The target is a helix-turn-helix transcriptional regulator from Streptomyces.

Target sequence: MTVTQTDGTGTALAVPIRVVLRASDAFLEHATGAYLQSHSGVDIVPQHGLPDVDVSVMLLHCLNDDWLRVLRQDAARAGGASVPVVVMADRVNEQQLTLAVEYGLTSFLYRSSSSLEQLLDAIIGASSGRSRFPNDLVGHLIAELGHQQRQQTLAQLSRRGGLAPREIEVLRMLSEGMNTLEISEKMSYSERTIKGIIHETVKQLNCKNRTQAVACAVRTGIL

Starting minibinder sequence: PTEEEQLKMNVEFLERKIRILERLLRFLQKELEEEEEAFEKGRGSEDFIRDIKAWIELAKRTIKVTKNYFGIVSSLYEQAKRARERQ

Folding the sequences together gives this model.
């Protein structure tokens, strides 16, 4: 099926999806490229055509540090213009996945459970803003983001039994840009009391200052 | 919860996280401006300015990653919703 792009007037144009293809071995690259090019809706273009391509595809045995460097370089060349990246690989770990998503990954397929037709469908979907991700990897993405805490902060909270509700509330108001006078008025405490609460909260979090305490609290999910 | 319901909860979580992170970035940018002004007046600290700049860059990267996650999960949610509506 050919993906049709419009010219902004609603008139359909039969424009092929321009794809840059990379693979961890030449046989895989050639065979997959031949399959994709046999589909009239896909053109395989040289990698120096970035960022003027619609989709970037990587066919890997393992998404490793070398391939992450390639993704980073491609993202840098795009200069903020995002080219969706489709990766098909045998293996990936949680850290590699997080970095790949930072560098533009929008779809991932396991080679062991995916056909070339599914890869083609993922490429077509990616060109129109759709993602494809195995459910187990979606779970890893959410867990990585929502449960990231620094080990030092966890140790300190465990020893002290955590922050009191009023300390958390003060941090929240600081993160909203409120000064100590505004916080004191909202909480019906003296400004001296608010400054004291901030001082103890910074100390309990083992931070240098309130700015770091707020940043730490957001990053660790306290806020 | 169904797969669609789990995806919806994840979309809502990511949206909330983005809002909180964008608020943090604005807070850090305001702190940087105030500290740079104080430094020009002879009161600021070069070390503190450098730290705030590093925290700003970390926040920007975290926002970018979180928005990328949001795009992926939102797409999956919309696909699951459309599949159910076609029944």
């Amino acid at each position: 099926m050919t993906v049709t792009q419009t010219d902004g007037t609603g008139t359909a144009l039969a424009v092929p999806i321009r794809v840059v293809l990379r693979a961890s071995d030449a046989f895989l690259e050639h065979a997959t490229g031949a399959y994709l090019q046999s589909h009239s809706g896909v053109d395989i273009v040289p990698q120096h055509g970035l960022p003027d391509v619609d989709v970037s595809v990587m066919l890997l045995h393992c998404l490793n540090d070398d391939w992450l460097r390639v993704l980073r370089q491609d993202a840098a060349r795009a200069g903020g213009a995002s080219v969706p990246v489709v990766v098909m690989a045998d293996r990936v770990n949680e850290q590699q996945l997080t970095l790949a998503v930072e560098y533009g990954l929008t779809s991932f397929l396991y080679r062991s459970s995916s056909s070339l037709e599914q890869l083609l469908d993922a490429i077509i979907g990616a060109s129109s803003g759709r993602s494809r991700f195995p459910n187990d990897l979606v779970g890893h993405l959410i867990a990585e983001l929502g449960h990231q805490q620094r080990q030092q902060t966890l140790a300190q909270l465990s020893r002290r039994g955590g922050l009191a509700p009023r300390e958390i509330e003060v941090l929240r108001m600081l993160s909203e840009g409120m000064n100590t006078l505004e916080i004191s008025e909202k909480m019906s405490y003296s400004e001296r009391t608010i400054k004291g609460i901030i001082h103890e909260t910074v100390k309990q979090l083992n931070c240098k200052n309130r700015t770091q305490a707020v940043a730490c609290a957001v990053r660790t999910g306290i806020l | 919860p169904t797969e669609e319901e789990q995806l919806k909860m994840n979309v809502e979580f990511l949206e909330r996280k983005i809002r909180i992170l964008e608020r943090l970035l604005r807070f850090l940018q305001k702190e940087l401006e105030e500290e740079e002004e104080a430094f020009e007046k002879g009161r600021g600290s070069e070390d503190f300015i450098r730290d705030i700049k590093a925290w700003i860059e970390l926040a920007k990267r975290t926002i970018k990653v979180t928005k990328n996650y949001f795009g992926i999960v939102s797409s999956l949610y919309e696909q699951a919703k459309r599949a159910r509506e076609r029944q």

All structures and binding effects here are computed rather than measured, so they may be mistaken.

## Glu31Phe + Asp51Thr

The binder's Glu31 forms a salt bridge with target Arg210 and a hydrogen bond with Thr211, while its Asp51 pairs with target Lys208. This variant's predicted grip on the target is looser than before.

The model cannot place the variant reliably, so its contacts are unknown. Removing two acids that face basic residues is a plausible cause. The starting sequence remains the working design.

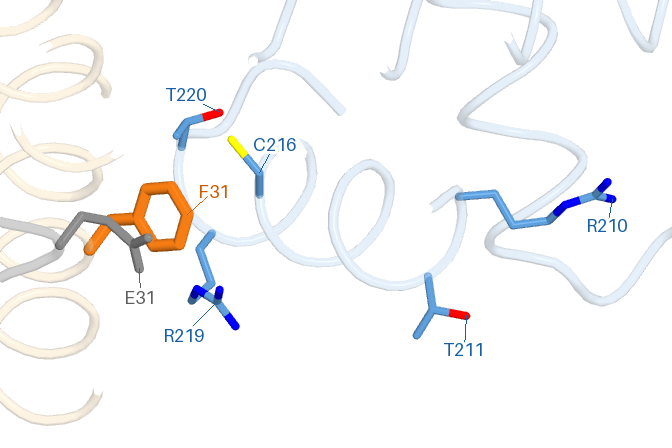
Glu31Phe near target Arg210 and Thr211, with the old side chain gray, the new one orange and target residues blue. Here and below, any dashes link polar atoms that lie close in one sampled model; some don't hold up in repeat predictions, and the text doesn't count them.

## Leu21Tyr

Leu21, in the binder's first helix, only grazes target Val218. Carrying Leu21Tyr, the binder forms a stronger predicted interaction than the working design does.

Tyr21 rests against Val218, although binder Glu3 loses its hydrogen bond to target Asn135. The larger ring probably covers hydrophobic surface that leucine hardly reaches. The mutation is kept.

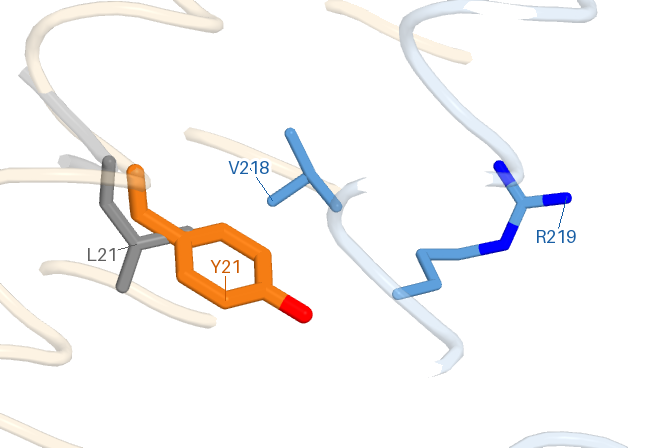
Leu21Tyr beside target Val218 and Arg219.

## Phe27Val

Binder Phe27 nestles among target Leu174, Ser175, Thr211 and Val214. With Phe27Val, the binder is predicted to bind less tightly.

Val27 finds no lasting contact, and the binder shifts. Its Glu3 regains the bond to target Asn135, but its Ile20 and Tyr21 leave target Val218, and its Leu24 leaves target Val214. The ring seems to anchor this stretch of helix, so Phe27 stays.

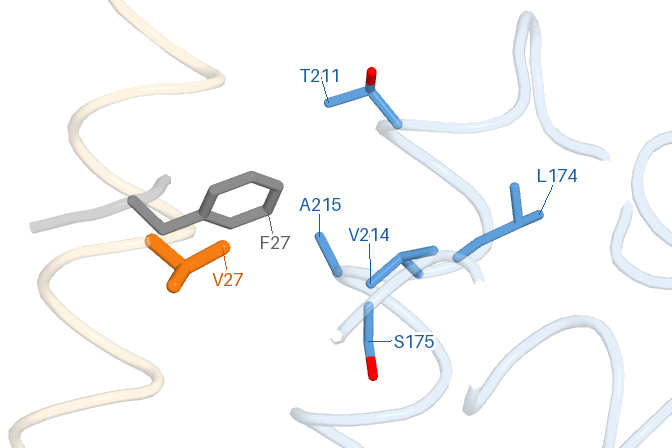
Phe27Val among target Leu174, Ser175, Thr211 and Val214.

## Ile20Lys + Leu58Glu

Binder Ile20 lies by target Val218, and Leu58, in the binder's second helix, brushes target Arg219. As long as both mutations are included, the binder is expected to outbind the working design.

Lys20 lies against target Leu223 and hydrogen-bonds to its backbone, while Glu58 has no stable partner. Binder Leu24 and Tyr69 lose contact with target Val214 and Leu141, respectively. Reaching Leu223 may help, as may an acid near Arg219, but the effects cannot be separated. Both mutations are kept.

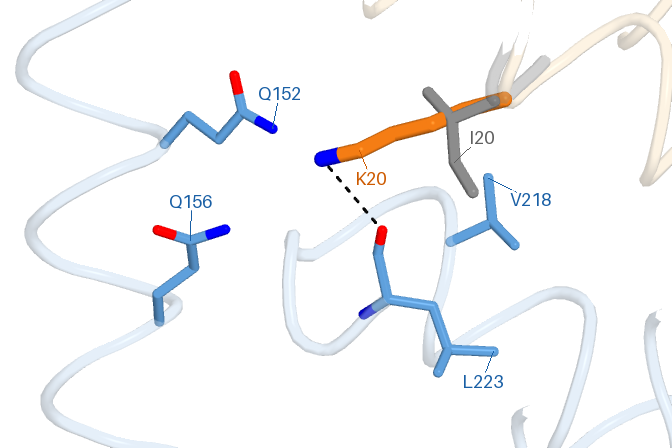
Ile20Lys near target Val218 and Leu223.

## Phe13Tyr + Glu31Asp

Binder Phe13 contacts target Gln148 and Gln149, and binder Glu31 hydrogen-bonds to target Thr211. Should this pair be adopted, the target is expected to be held more weakly.

Asp31 preserves the hydrogen bond, but Tyr13 only skims Gln149. Elsewhere, binder Gln6 and Leu7 leave target Ile142, and binder Phe27 leaves target Ser175. These packing losses may outweigh the gains, including a salt bridge from binder Glu58 to target Arg219. Neither mutation is kept.

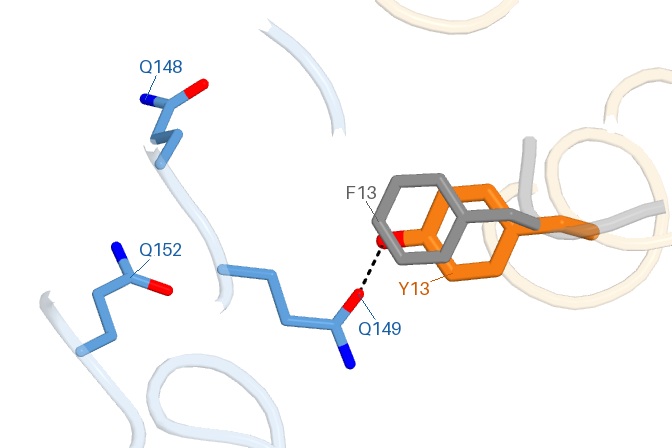
Phe13Tyr beside target Gln148, Gln149 and Gln152.

## Lys20Leu

Binder Lys20 touches target Leu223 and bonds to its backbone. The Lys20Leu variant's modelled grip is no tighter or looser than before.

Leucine cannot make that side-chain hydrogen bond, but it contacts both Val218 and Leu223 on the target. Added hydrophobic packing may offset the lost bond. The working design retains Lys20.

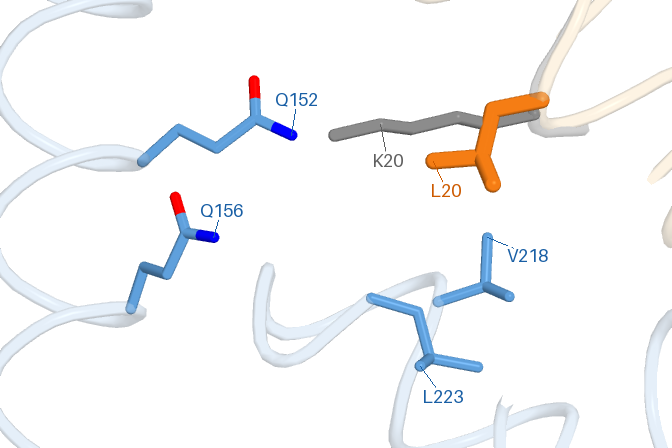
Lys20Leu near target Val218 and Leu223.

## Tyr69Ala

Tyr69, in the binder's second helix, leans on target Val101 and Leu145. Carrying Tyr69Ala, the binder forms a stronger computed interaction than the working design does.

Ala69 meets target Leu141, and the first helix's contacts rearrange. Binder Glu3, Asn10 and Phe13 engage target Asn135, Ile142 and Leu145, respectively, while binder Gln6 and Leu7 leave Ile142 and Asn10 leaves Leu145. A small side chain probably lets the binder settle better against this target helix. Ala69 joins the working design.

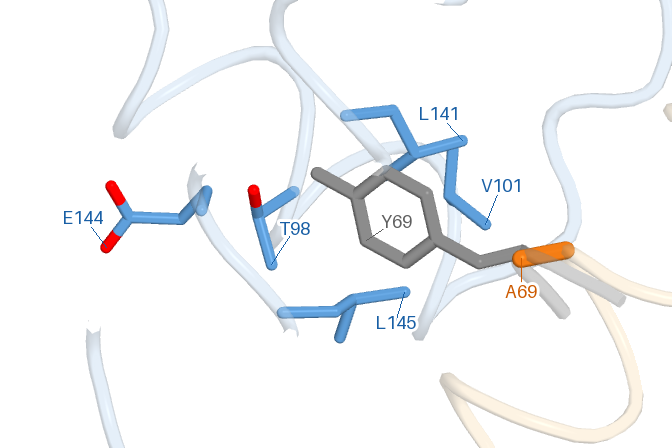
Tyr69Ala facing target Val101, Leu141 and Leu145.

## Gly71Leu

Binder Gly71 makes only glancing contact with target Ser131. With Gly71Leu, the binder is predicted to bind about as tightly.

Leu71 engages Ser131 no more than glycine does, suggesting that the added bulk points away from the target. Gly71 stays.

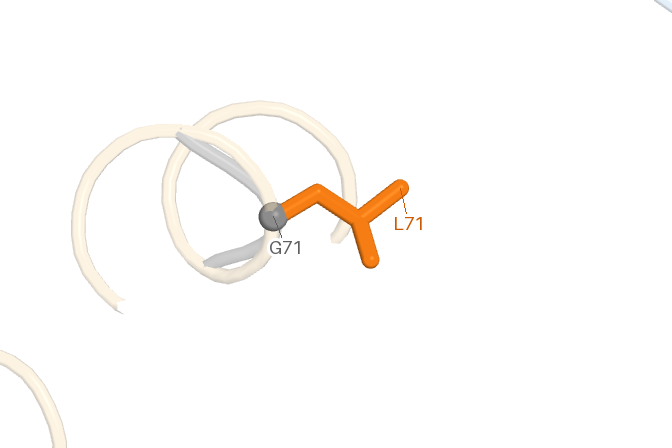
Gly71Leu, with no target residue close enough to draw.

## Lys64Arg + Val73Ile

Binder Lys64 rests against target Glu102, and binder Val73 just reaches target Val138. With both mutations included, the binder is expected to track the working design closely.

Arg64 adds a salt bridge to Glu102, and Ile73 sits more fully against Val138. These added contacts do not explain the unchanged result, and the pair is set aside.

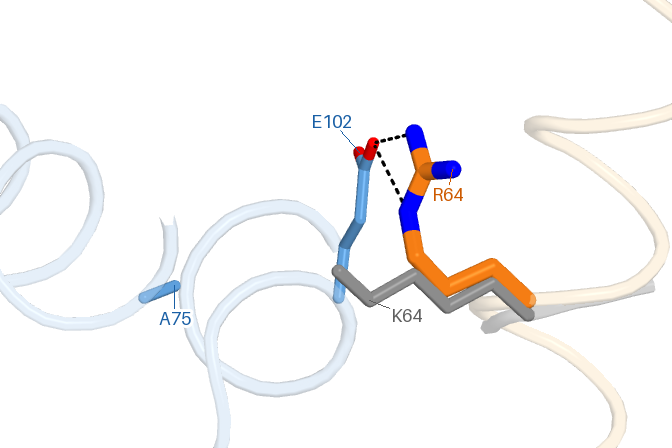
Lys64Arg near target Ala75 and Glu102.

## Asp51Glu

Binder Asp51 forms a salt bridge with Lys208 in a target loop. Should Asp51Glu be adopted, the target is predicted to be held about equally tightly.

Glu51 makes the same bridge, so charge seems to matter more here than length. Asp51 remains.

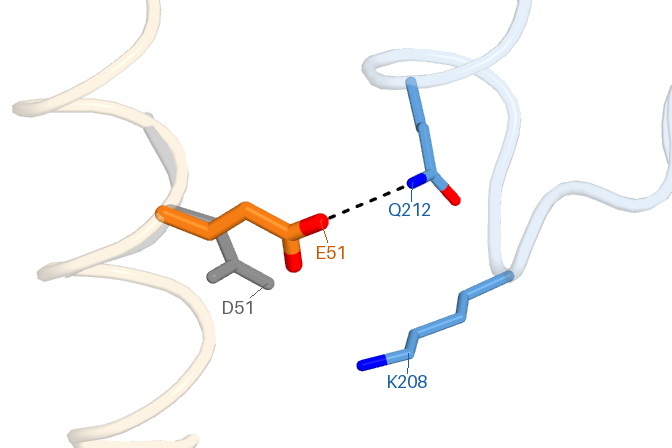
Asp51Glu beside target Lys208 and Gln212.

## Leu14Ser + Asn68Ile

Binder Leu14 sits against target Ile142, while binder Asn68 hydrogen-bonds to the backbone of target Val101 and Glu102. This variant's computed grip is far looser than before.

Ser14 scarcely reaches Ile142, and Ile68 touches Val101 without the hydrogen bonds. Binder Phe13 also leaves target Leu145, though binder Arg61 gains a salt bridge to Glu102. Lost hydrophobic cover, unsatisfied backbone groups or both could be responsible. Both mutations are dropped.

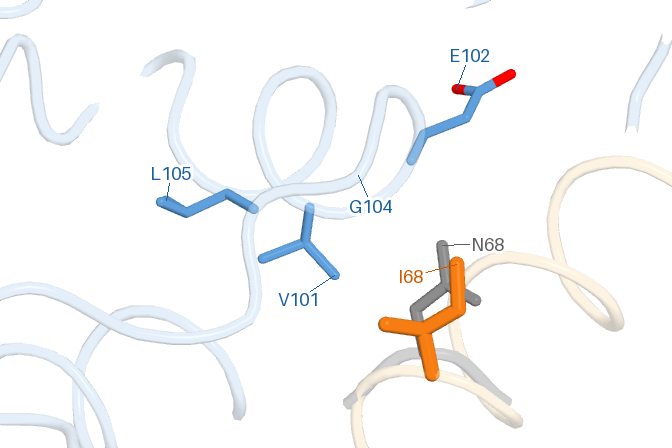
Asn68Ile beside target Val101, Glu102, Gly104 and Leu105.

## Glu3Tyr

Glu3, near the binder's amino terminus, hydrogen-bonds to target Asn135. Carrying Glu3Tyr, the binder forms a predicted interaction that roughly matches that of the working design.

Tyr3 lies against Asn135 instead, apparently an even trade of a hydrogen bond for packing. Glu3 is retained.

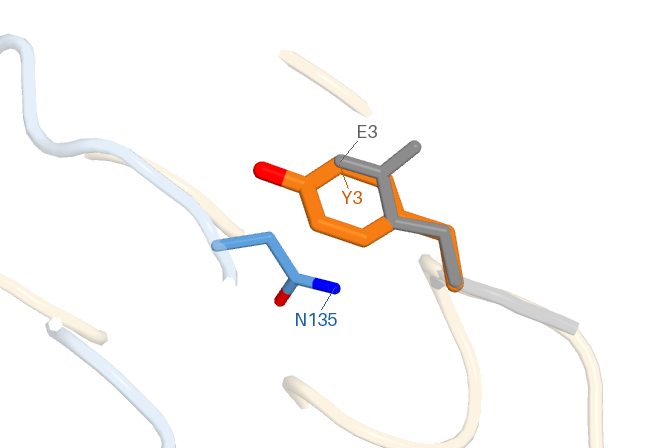
Glu3Tyr next to target Asn135.

## Phe48His

Binder Phe48 contacts target Asn209 and Thr211. With Phe48His, the modelled binder appears to bind just as tightly.

His48 still touches Thr211 and now hydrogen-bonds to Asn209, so this polar patch seems to accept either ring. Phe48 stays.

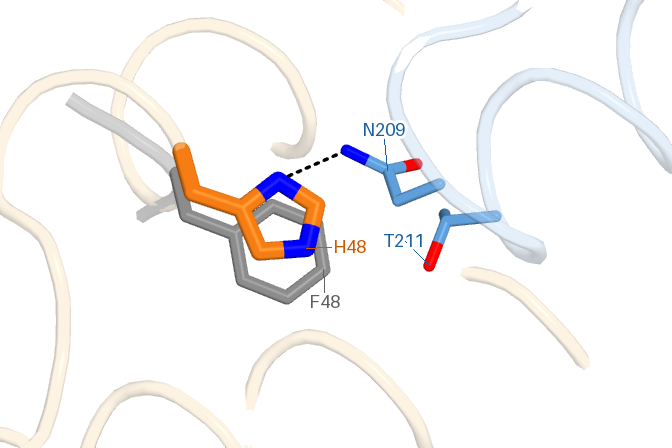
Phe48His beside target Asn209 and Thr211.

## Asn10Val + Lys17Tyr

Binder Asn10 touches target Ile142, while binder Lys17 lies along target Leu145 and hydrogen-bonds to its backbone. As long as this pair is included, the binder is expected to underperform the working design by a wide margin.

Val10 still meets Ile142, but Tyr17 trades Leu145 for target Gln149. Binder Phe13 and Val65 also lose Leu145, and binder Lys20 moves its packing from target Leu223 to Val218. Disruption around Leu145 is a likely cause, though neither mutation is tested alone. Neither is kept.

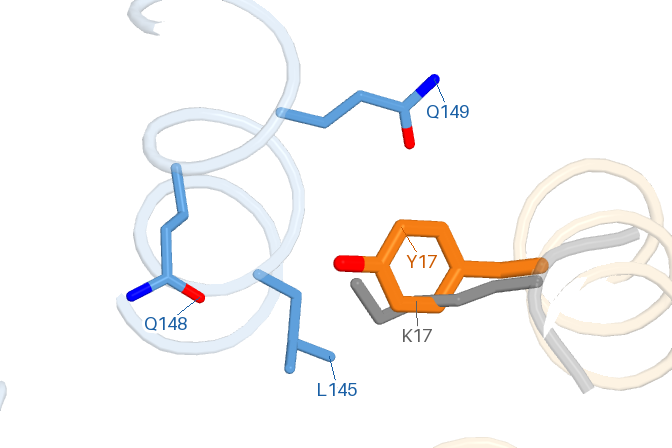
Lys17Tyr near target Leu145, Gln148 and Gln149.

## Glu33Arg

Glu33, in the binder's first helix, has no persistent contact with the target. Should Glu33Arg be adopted, the predicted hold on the target is essentially unchanged.

Arg33 finds no partner either, which probably explains why reversing the charge matters so little. Glu33 remains.

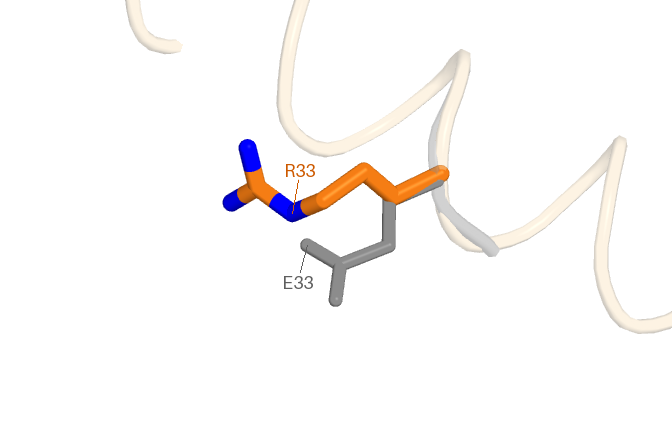
Glu33Arg, with no target residue near enough to show.

## The final design and what the predictions favor

The best design overall carries Ile20Lys + Leu21Tyr + Leu58Glu + Tyr69Ala. It is predicted to bind far better than the starting design, and its interface is modelled with confidence.

Final sequence: PTEEEQLKMNVEFLERKIRKYERLLRFLQKELEEEEEAFEKGRGSEDFIRDIKAWIEEAKRTIKVTKNAFGIVSSLYEQAKRARERQ

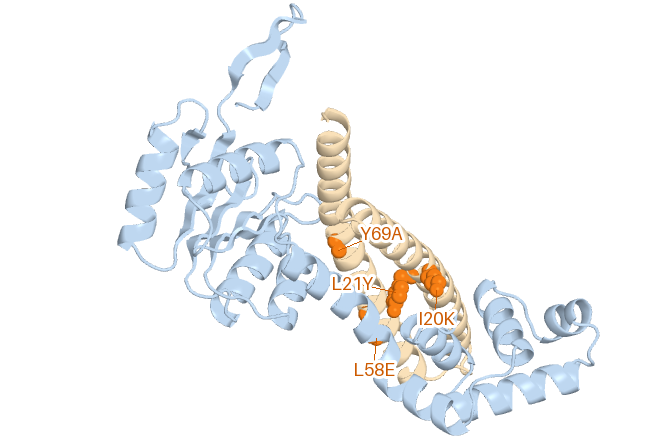
The final complex, with the target pale blue, the binder pale orange and side chains that differ from the start as orange spheres.

Toward the target's carboxyl end, the predictions favor aromatic rings at binder positions 21 and 27, against target Val218 and the patch around Leu174 and Val214. Binder position 20 suits lysine or leucine, both of which reach target Leu223. Either acid at 51 pairs with target Lys208, and phenylalanine or histidine serves at 48. Binder Glu58 is supported only in combination with Ile20Lys.

Around target Val101, Ile142 and Leu145, the predictions favor a small side chain at binder position 69. Paired mutations also suggest preserving the binder's hydrophobic Leu14 and the hydrogen bonds from its Lys17 and Asn68 to the target backbone.

The predictions argue against shrinking binder Phe27, removing the acids at 31 and 51 together, or assuming that a conservative pair such as Phe13Tyr + Glu31Asp is harmless. Changes at binder positions with little target contact, such as 33 and 71, can leave predicted binding where it was, so added bulk is best placed where it has target surface to meet.